Researcher: An arginine projects from a helix at this site on the target, an HTH arsR-type domain-containing protein. The binder is a nanobody, and numbering is sequential along each chain.

Target: MSIDVSLALKALDNPTRLKILNWLKEPRRHFPSQEVDPETTGVCVSIIQDKAGLSQPTVSLYLSTLQRAQLVTSQRIGPWTYYKRNEASIALLKEALGELI

Starting nanobody: QVQLQESGGGLVQAGGSLRLSCTTSGFTFSILVLSWFRQAPGEEREFVGAIDWSDGFTDYADSVKGRFTISRDNAKNTFYLQMNSLKTEDTAVYYCAAEEDPDDYGYNTPSYVYWGQGTQVTVSS

The predicted pose of the binder on its target:
């Protein structure tokens, strides 16, 4: 699997998208109100929206942007979509950046 | 003093195209995201699509993907909704909304969302 470094860097170039990734690094710490375990299942869009204090369109757009760059993954369970950090892709990004800089 | 003004609505035949405009003014802080919504009589407002002000990333409701495109013209403070392959179910009042960032780096600071007055789109069969 490869990662598009240019797209990933563009996706990271937003303070709020970086905050979302940081929160997803420790999802139990940052999202204790979610009944479904956020580490095993991921964090629901509405829960991320509540923490960010932003509208649903903005949070959905940010999550979609991160997902297209392979920095997060999602799964749908019933009507709900849950997001996690994509640790494999982020490891590839770190390796690629280490080669370049 | 923040103002959003939609224009470009009208009557169009099914299968046709129409371009809506949203002109923005009066913002003191950065716009995070501009969004388009629509509302048919007796229905709740429905998300259509959004564009990130700074980098141009877009996202769309499934019902309009592939038919609608959002773009911006930074020189004119204007955003567009290009609607192609229109269907009768696209008939609605279309609203633009802009989300302002009152604190670029603050946690848990609620943003403000401003709304336009709406423009009617009617798609005839």

Modeller: All structures and effects here come from computational prediction, not measurement. That arginine, target R17, forms salt bridges with binder D52 and D55 in CDR2. Binder framework residues F37 and F47 rest against target P57.

Researcher: What about I to V at position 51, T to L at 58, P to H at 110 and S to E at 111?

Modeller: Binder I51 and P110 graze target L61 and G53, while the backbones of binder T58 and S111 hydrogen-bond to target R68 and G53. Together, the mutations are expected to reduce affinity sharply. No reliable pose emerges, and none can be blamed individually.

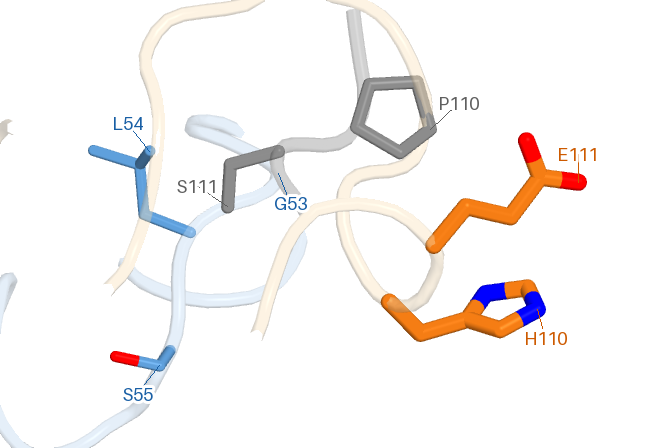
Mutations S to E at 111 and P to H at 110 on the earlier pose, with old side chains gray, new ones orange, and target G53, L54 and S55 blue. In every panel, a dashed line is a polar contact in that particular model; the text follows the consensus of the predictions, so the two can differ.

Researcher: And F to Y at position 57?

Modeller: This CDR2 ring lies against target L7 and T65. Tyrosine is expected to reduce affinity greatly. The pose becomes uncertain; perhaps the hydroxyl is costly to bury.

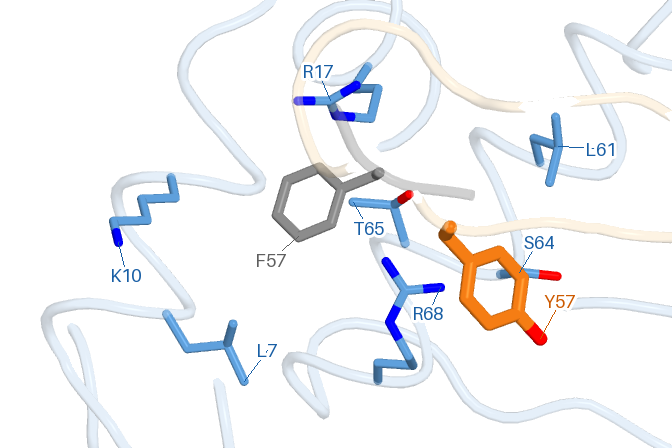
F to Y at 57, near target L7 and T65.

Researcher: L to I at position 32?

Modeller: This CDR1 leucine brushes target L54 and Y62. Isoleucine is expected to enhance affinity, making this design the incumbent, the base for further mutations. It also grazes target T58, and binder P102 settles against target L54, suggesting that the different branching fits better.

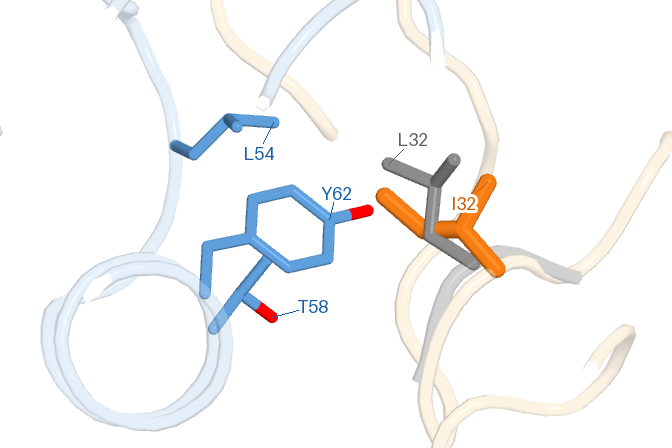
L to I at 32, beside target L54, T58 and Y62.

Researcher: How about A to M at position 50, I to R at 51, D to G at 52 and F to M at 57?

Modeller: Binder A50 and I51 skim target L61, binder D52 pairs with target R17, and binder F57 meets target L7, K10, R17 and T65. This set is expected to reduce affinity severely. No dependable pose remains; losing the salt bridge may contribute.

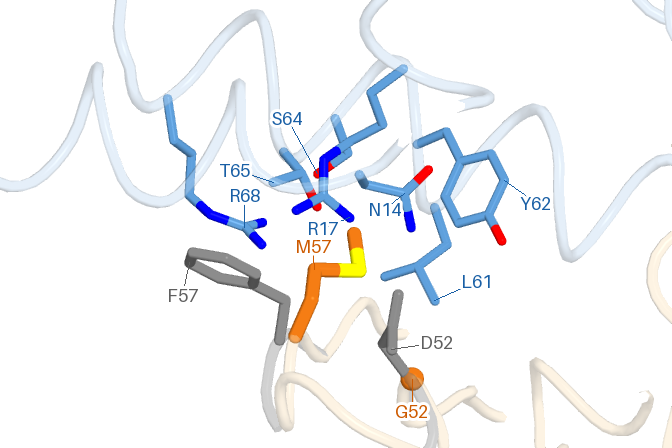
F to M at 57 and D to G at 52 on the earlier pose, near target R17 and T65.

Researcher: P to R at position 110?

Modeller: This CDR3 proline lightly contacts target G53. The mutation is expected to reduce affinity. Arginine packs against target G53 and gains a salt bridge and hydrogen bond with target D50, so contacts don't explain the loss. Proline's rigidity may help shape the loop.

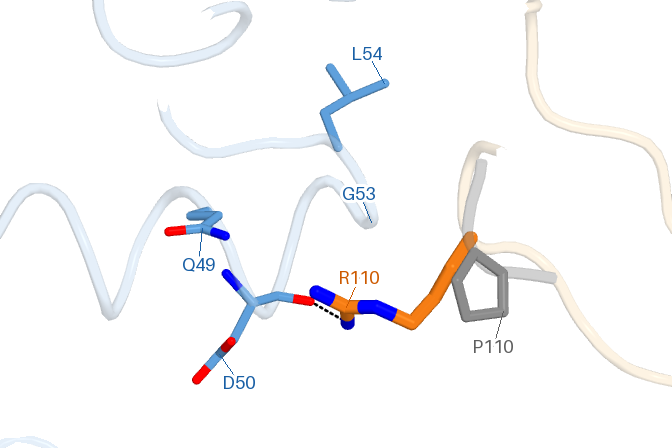
P to R at 110, beside target D50 and G53.

Researcher: Consider V to A at position 33, S to T at 35, D to S at 59 and S to M at 111.

Modeller: In order, the original residues touch target T58 and L61, graze target P57, lean on target L61, and bond to target G53's backbone. The combination is expected to reduce affinity greatly. Its placement is unreliable; shrinking binder V33 might leave a gap, but nothing isolates that.

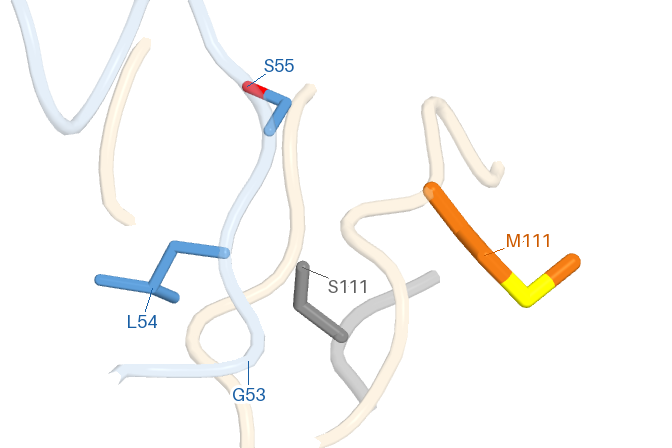
S to M at 111 on the earlier pose, near target G53, L54 and S55.

Researcher: S to D at position 54?

Modeller: This CDR2 serine has no persistent target contact. Aspartate is expected to enhance affinity and joins the incumbent. It finds no partner either, and binder P102 loses its packing on target L54, leaving the gain unexplained.

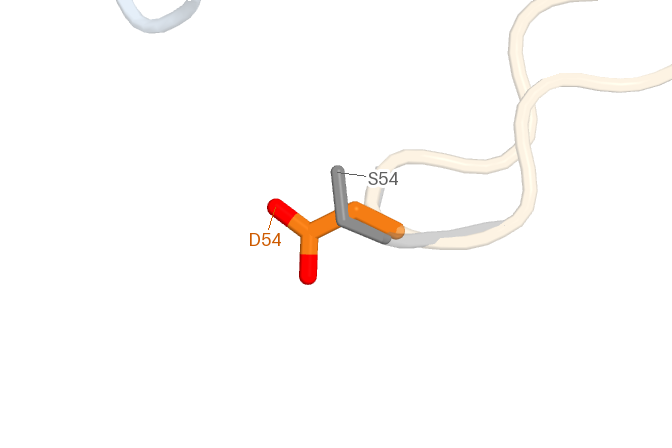
S to D at 54, with no target residue nearby.

Researcher: What of D to F at position 52, T to H at 58, G to D at 106 and S to M at 111?

Modeller: Binder D52, T58 and S111 bond to target R17, R68 and G53 respectively; binder G106 has no regular partner. A large reduction in affinity is expected. The pose is unresolved, and the missing salt bridge is only one possible cause.

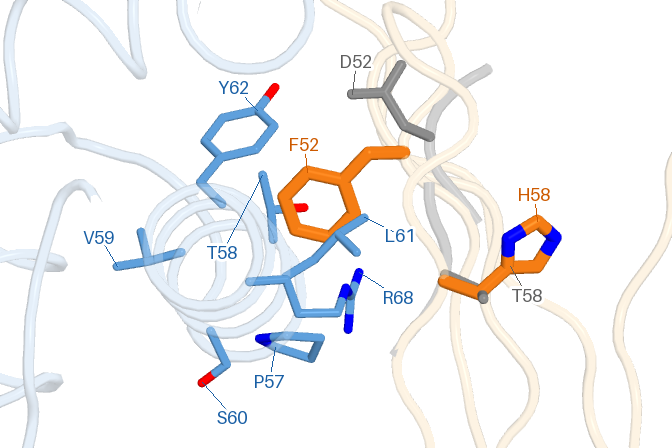
D to F at 52 and T to H at 58 on the earlier pose, with target L61, Y62 and R68.

Researcher: Y to L at position 107?

Modeller: This CDR3 tyrosine makes no consistent target contact. Expected affinity is essentially unchanged, so the incumbent stays. Leucine makes none either, which probably explains the tolerance.

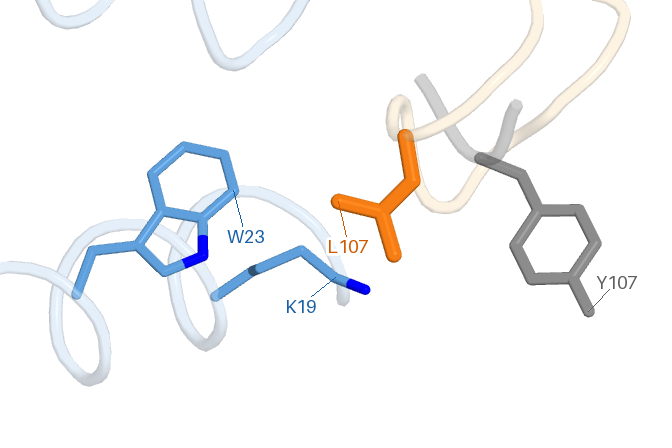
Y to L at 107, with the old binder overlaid on the new pose, near target K19 and W23.

Researcher: E to L at position 99?

Modeller: This CDR3 glutamate hydrogen-bonds to target S55, including its backbone, and target T58. Leucine is expected to reduce affinity steeply. No credible pose survives, plausibly because a hydrocarbon side chain cannot accept those bonds.

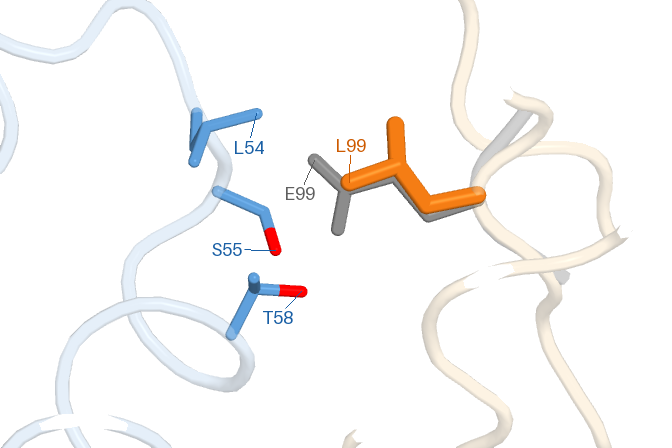
E to L at 99 on the earlier pose, beside target S55 and T58.

Researcher: And V to Y at position 33, F to D at 57, E to S at 99 and Y to D at 105?

Modeller: Binder V33 touches target T58 and L61; binder F57 meets target L7, K10 and T65; binder E99 bonds to target S55 and T58. Binder Y105 lacks a stable contact. The design is expected to reduce affinity heavily. Its pose is indeterminate, possibly because packing and hydrogen bonding suffer together.

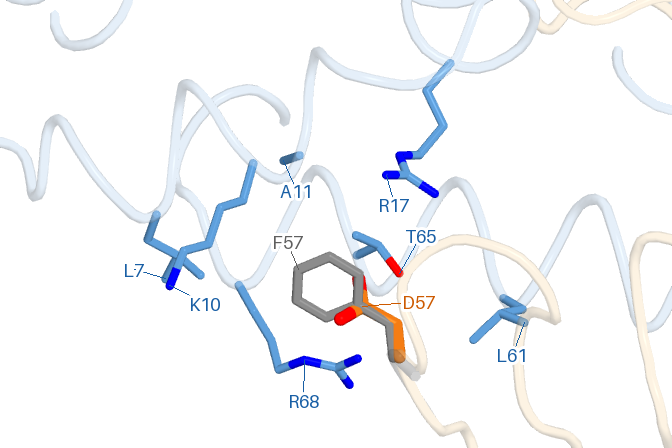
F to D at 57 on the earlier pose, near target L7, K10 and T65.

Researcher: I to S at position 32?

Modeller: Isoleucine skims target L54, T58 and Y62. Serine is expected to reduce affinity by a wide margin. There is no trustworthy pose, but nonpolar bulk may matter more here than those light contacts suggest.

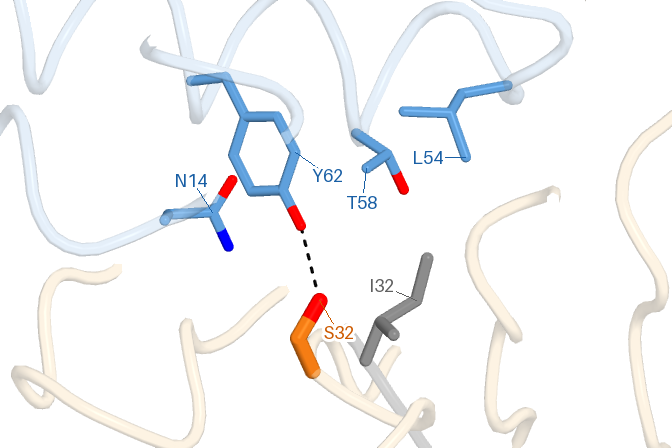
I to S at 32, near target L54, T58 and Y62.

Researcher: W to K at position 53?

Modeller: This CDR2 tryptophan has no lasting target contact. Lysine is expected to enhance affinity and is carried forward. It has none either, but binder D101 and S111 now pack against target L54, so the benefit may be indirect.

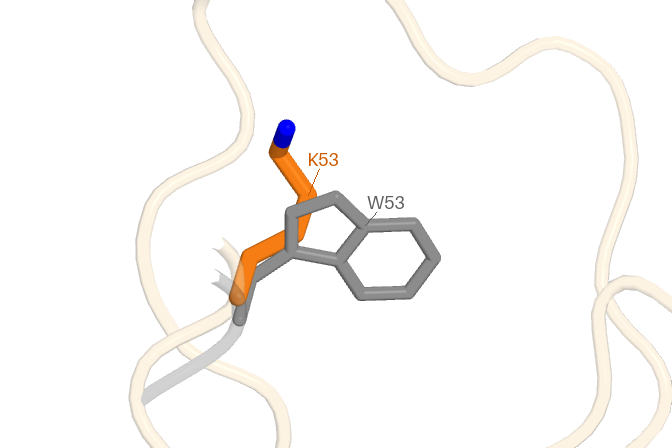
W to K at 53, with no target residue nearby.

Researcher: What does F to Y at position 57 do in this incumbent?

Modeller: Here phenylalanine touches target L7, K10, R17 and T65. Tyrosine is again expected to reduce affinity, though less drastically. It keeps only target T65, and binder D101 and S111 lose their packing on target L54. Both comparisons suggest the hydroxyl fits poorly.

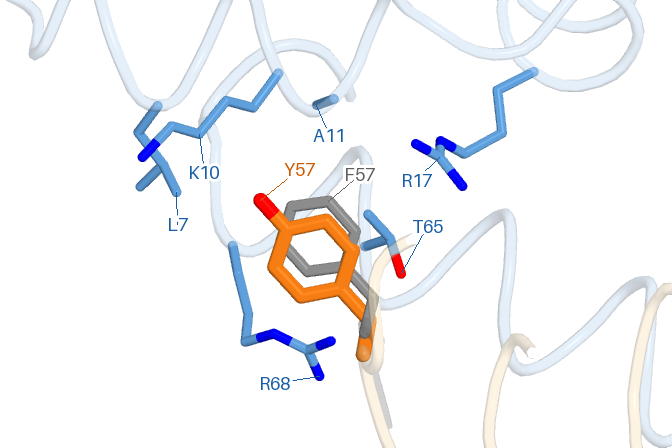
F to Y at 57, among target L7, K10, R17 and T65.

Researcher: D to F at position 55?

Modeller: The aspartate forms a salt bridge with target R17. Replacing it is expected to reduce affinity sharply. Phenylalanine lies against target K10 and D13, and binder V33, D59 and D101 gain contacts with target Y62, S60 and N14 respectively. These apparently cannot offset losing the salt bridge, binder F57's packing on target R17, and binder S111's backbone bond to target G53.

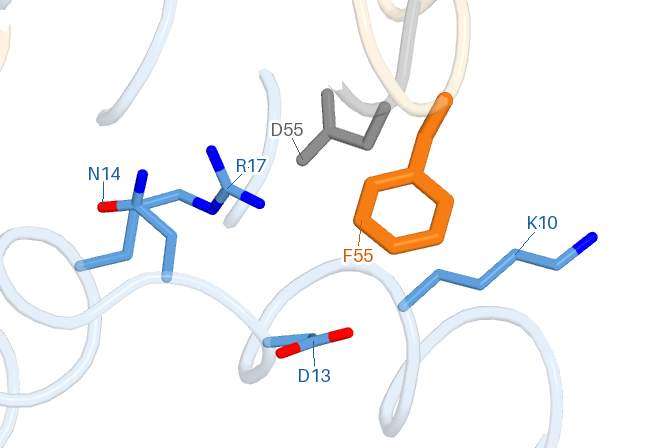
D to F at 55, near target K10, D13 and R17.

Researcher: I to T at position 32?

Modeller: Isoleucine still brushes target L54, T58 and Y62. Threonine is expected to reduce affinity greatly. It hydrogen-bonds to target Y62, and binder V33 and D101 gain contacts with target Y62 and T16, while binder F57 loses target R17. As with serine, a smaller polar residue seems a poor substitute.

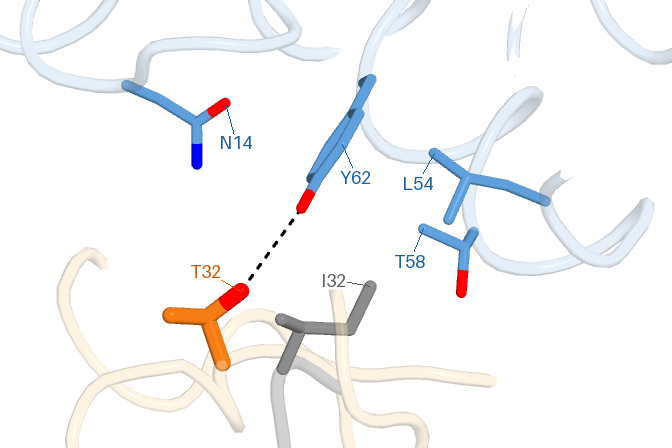
I to T at 32, beside target L54, T58 and Y62.

Researcher: How about S to G at position 30, K to R at 53, D to L at 59 and D to L at 101?

Modeller: Binder S30 and K53 lack steady partners; binder D59 and D101 rest on target L61 and L54. The set is expected to enhance affinity and becomes the incumbent. Binder L59 covers target S60 and L61, binder L101 meets target L54, and binder G30 and R53 remain unengaged. Leucines plausibly suit these nonpolar patches better than aspartates, though no mutation earns individual credit.

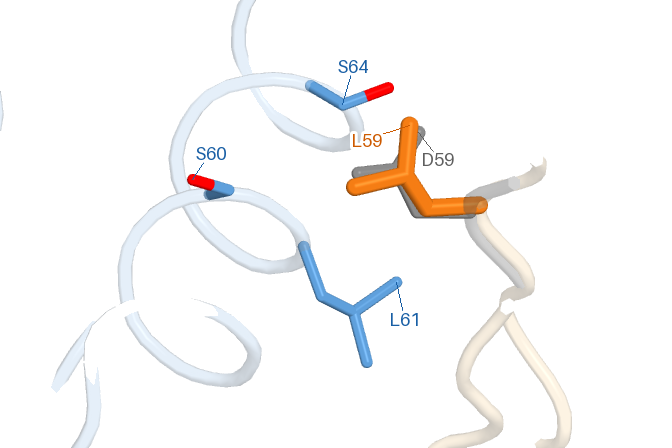
D to L at 59, beside target S60, L61 and S64.

Researcher: Which design ranks highest overall?

Modeller: That one, which is expected to enhance affinity greatly over the start. It carries G30, I32, R53, D54, L59 and L101.

Final nanobody: QVQLQESGGGLVQAGGSLRLSCTTSGFTFGIIVLSWFRQAPGEEREFVGAIDRDDGFTLYADSVKGRFTISRDNAKNTFYLQMNSLKTEDTAVYYCAAEELPDDYGYNTPSYVYWGQGTQVTVSS

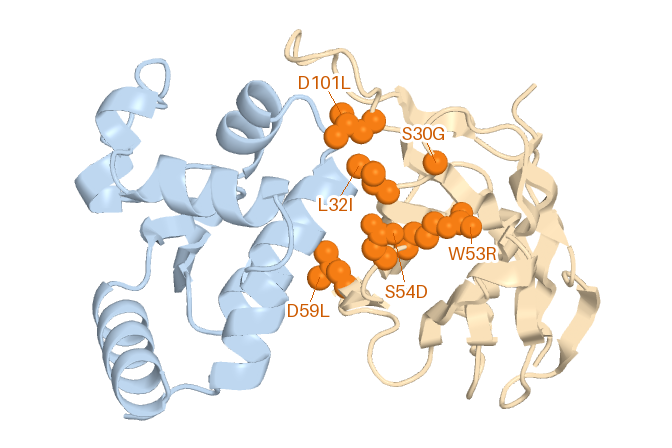
The final complex, with the target pale blue, the binder pale orange, and side chains differing from the start as orange spheres.

Researcher: What does this target want from a binder?

Modeller: The predictions favor acidic binder residues at 52 and 55 facing target R17, and glutamate at 99 bonding to target S55 and T58. Single mutations support 55 and 99; position 52 changes only in combinations.

They also favor nonpolar packing: binder F57 on target L7, K10 and T65, binder F37 and F47 on target P57, and binder V33 on target T58, L61 and Y62, with isoleucine next door at 32. Binder leucines at 59 and 101 appear to suit target L61 and L54. Binder T58 and S111 add backbone bonds to target R68 and G53.

On the binder, the predictions argue against small polar residues at 32, tyrosine at 57, arginine at 110, and hydrophobic replacements at 55 or 99, even when new contacts appear.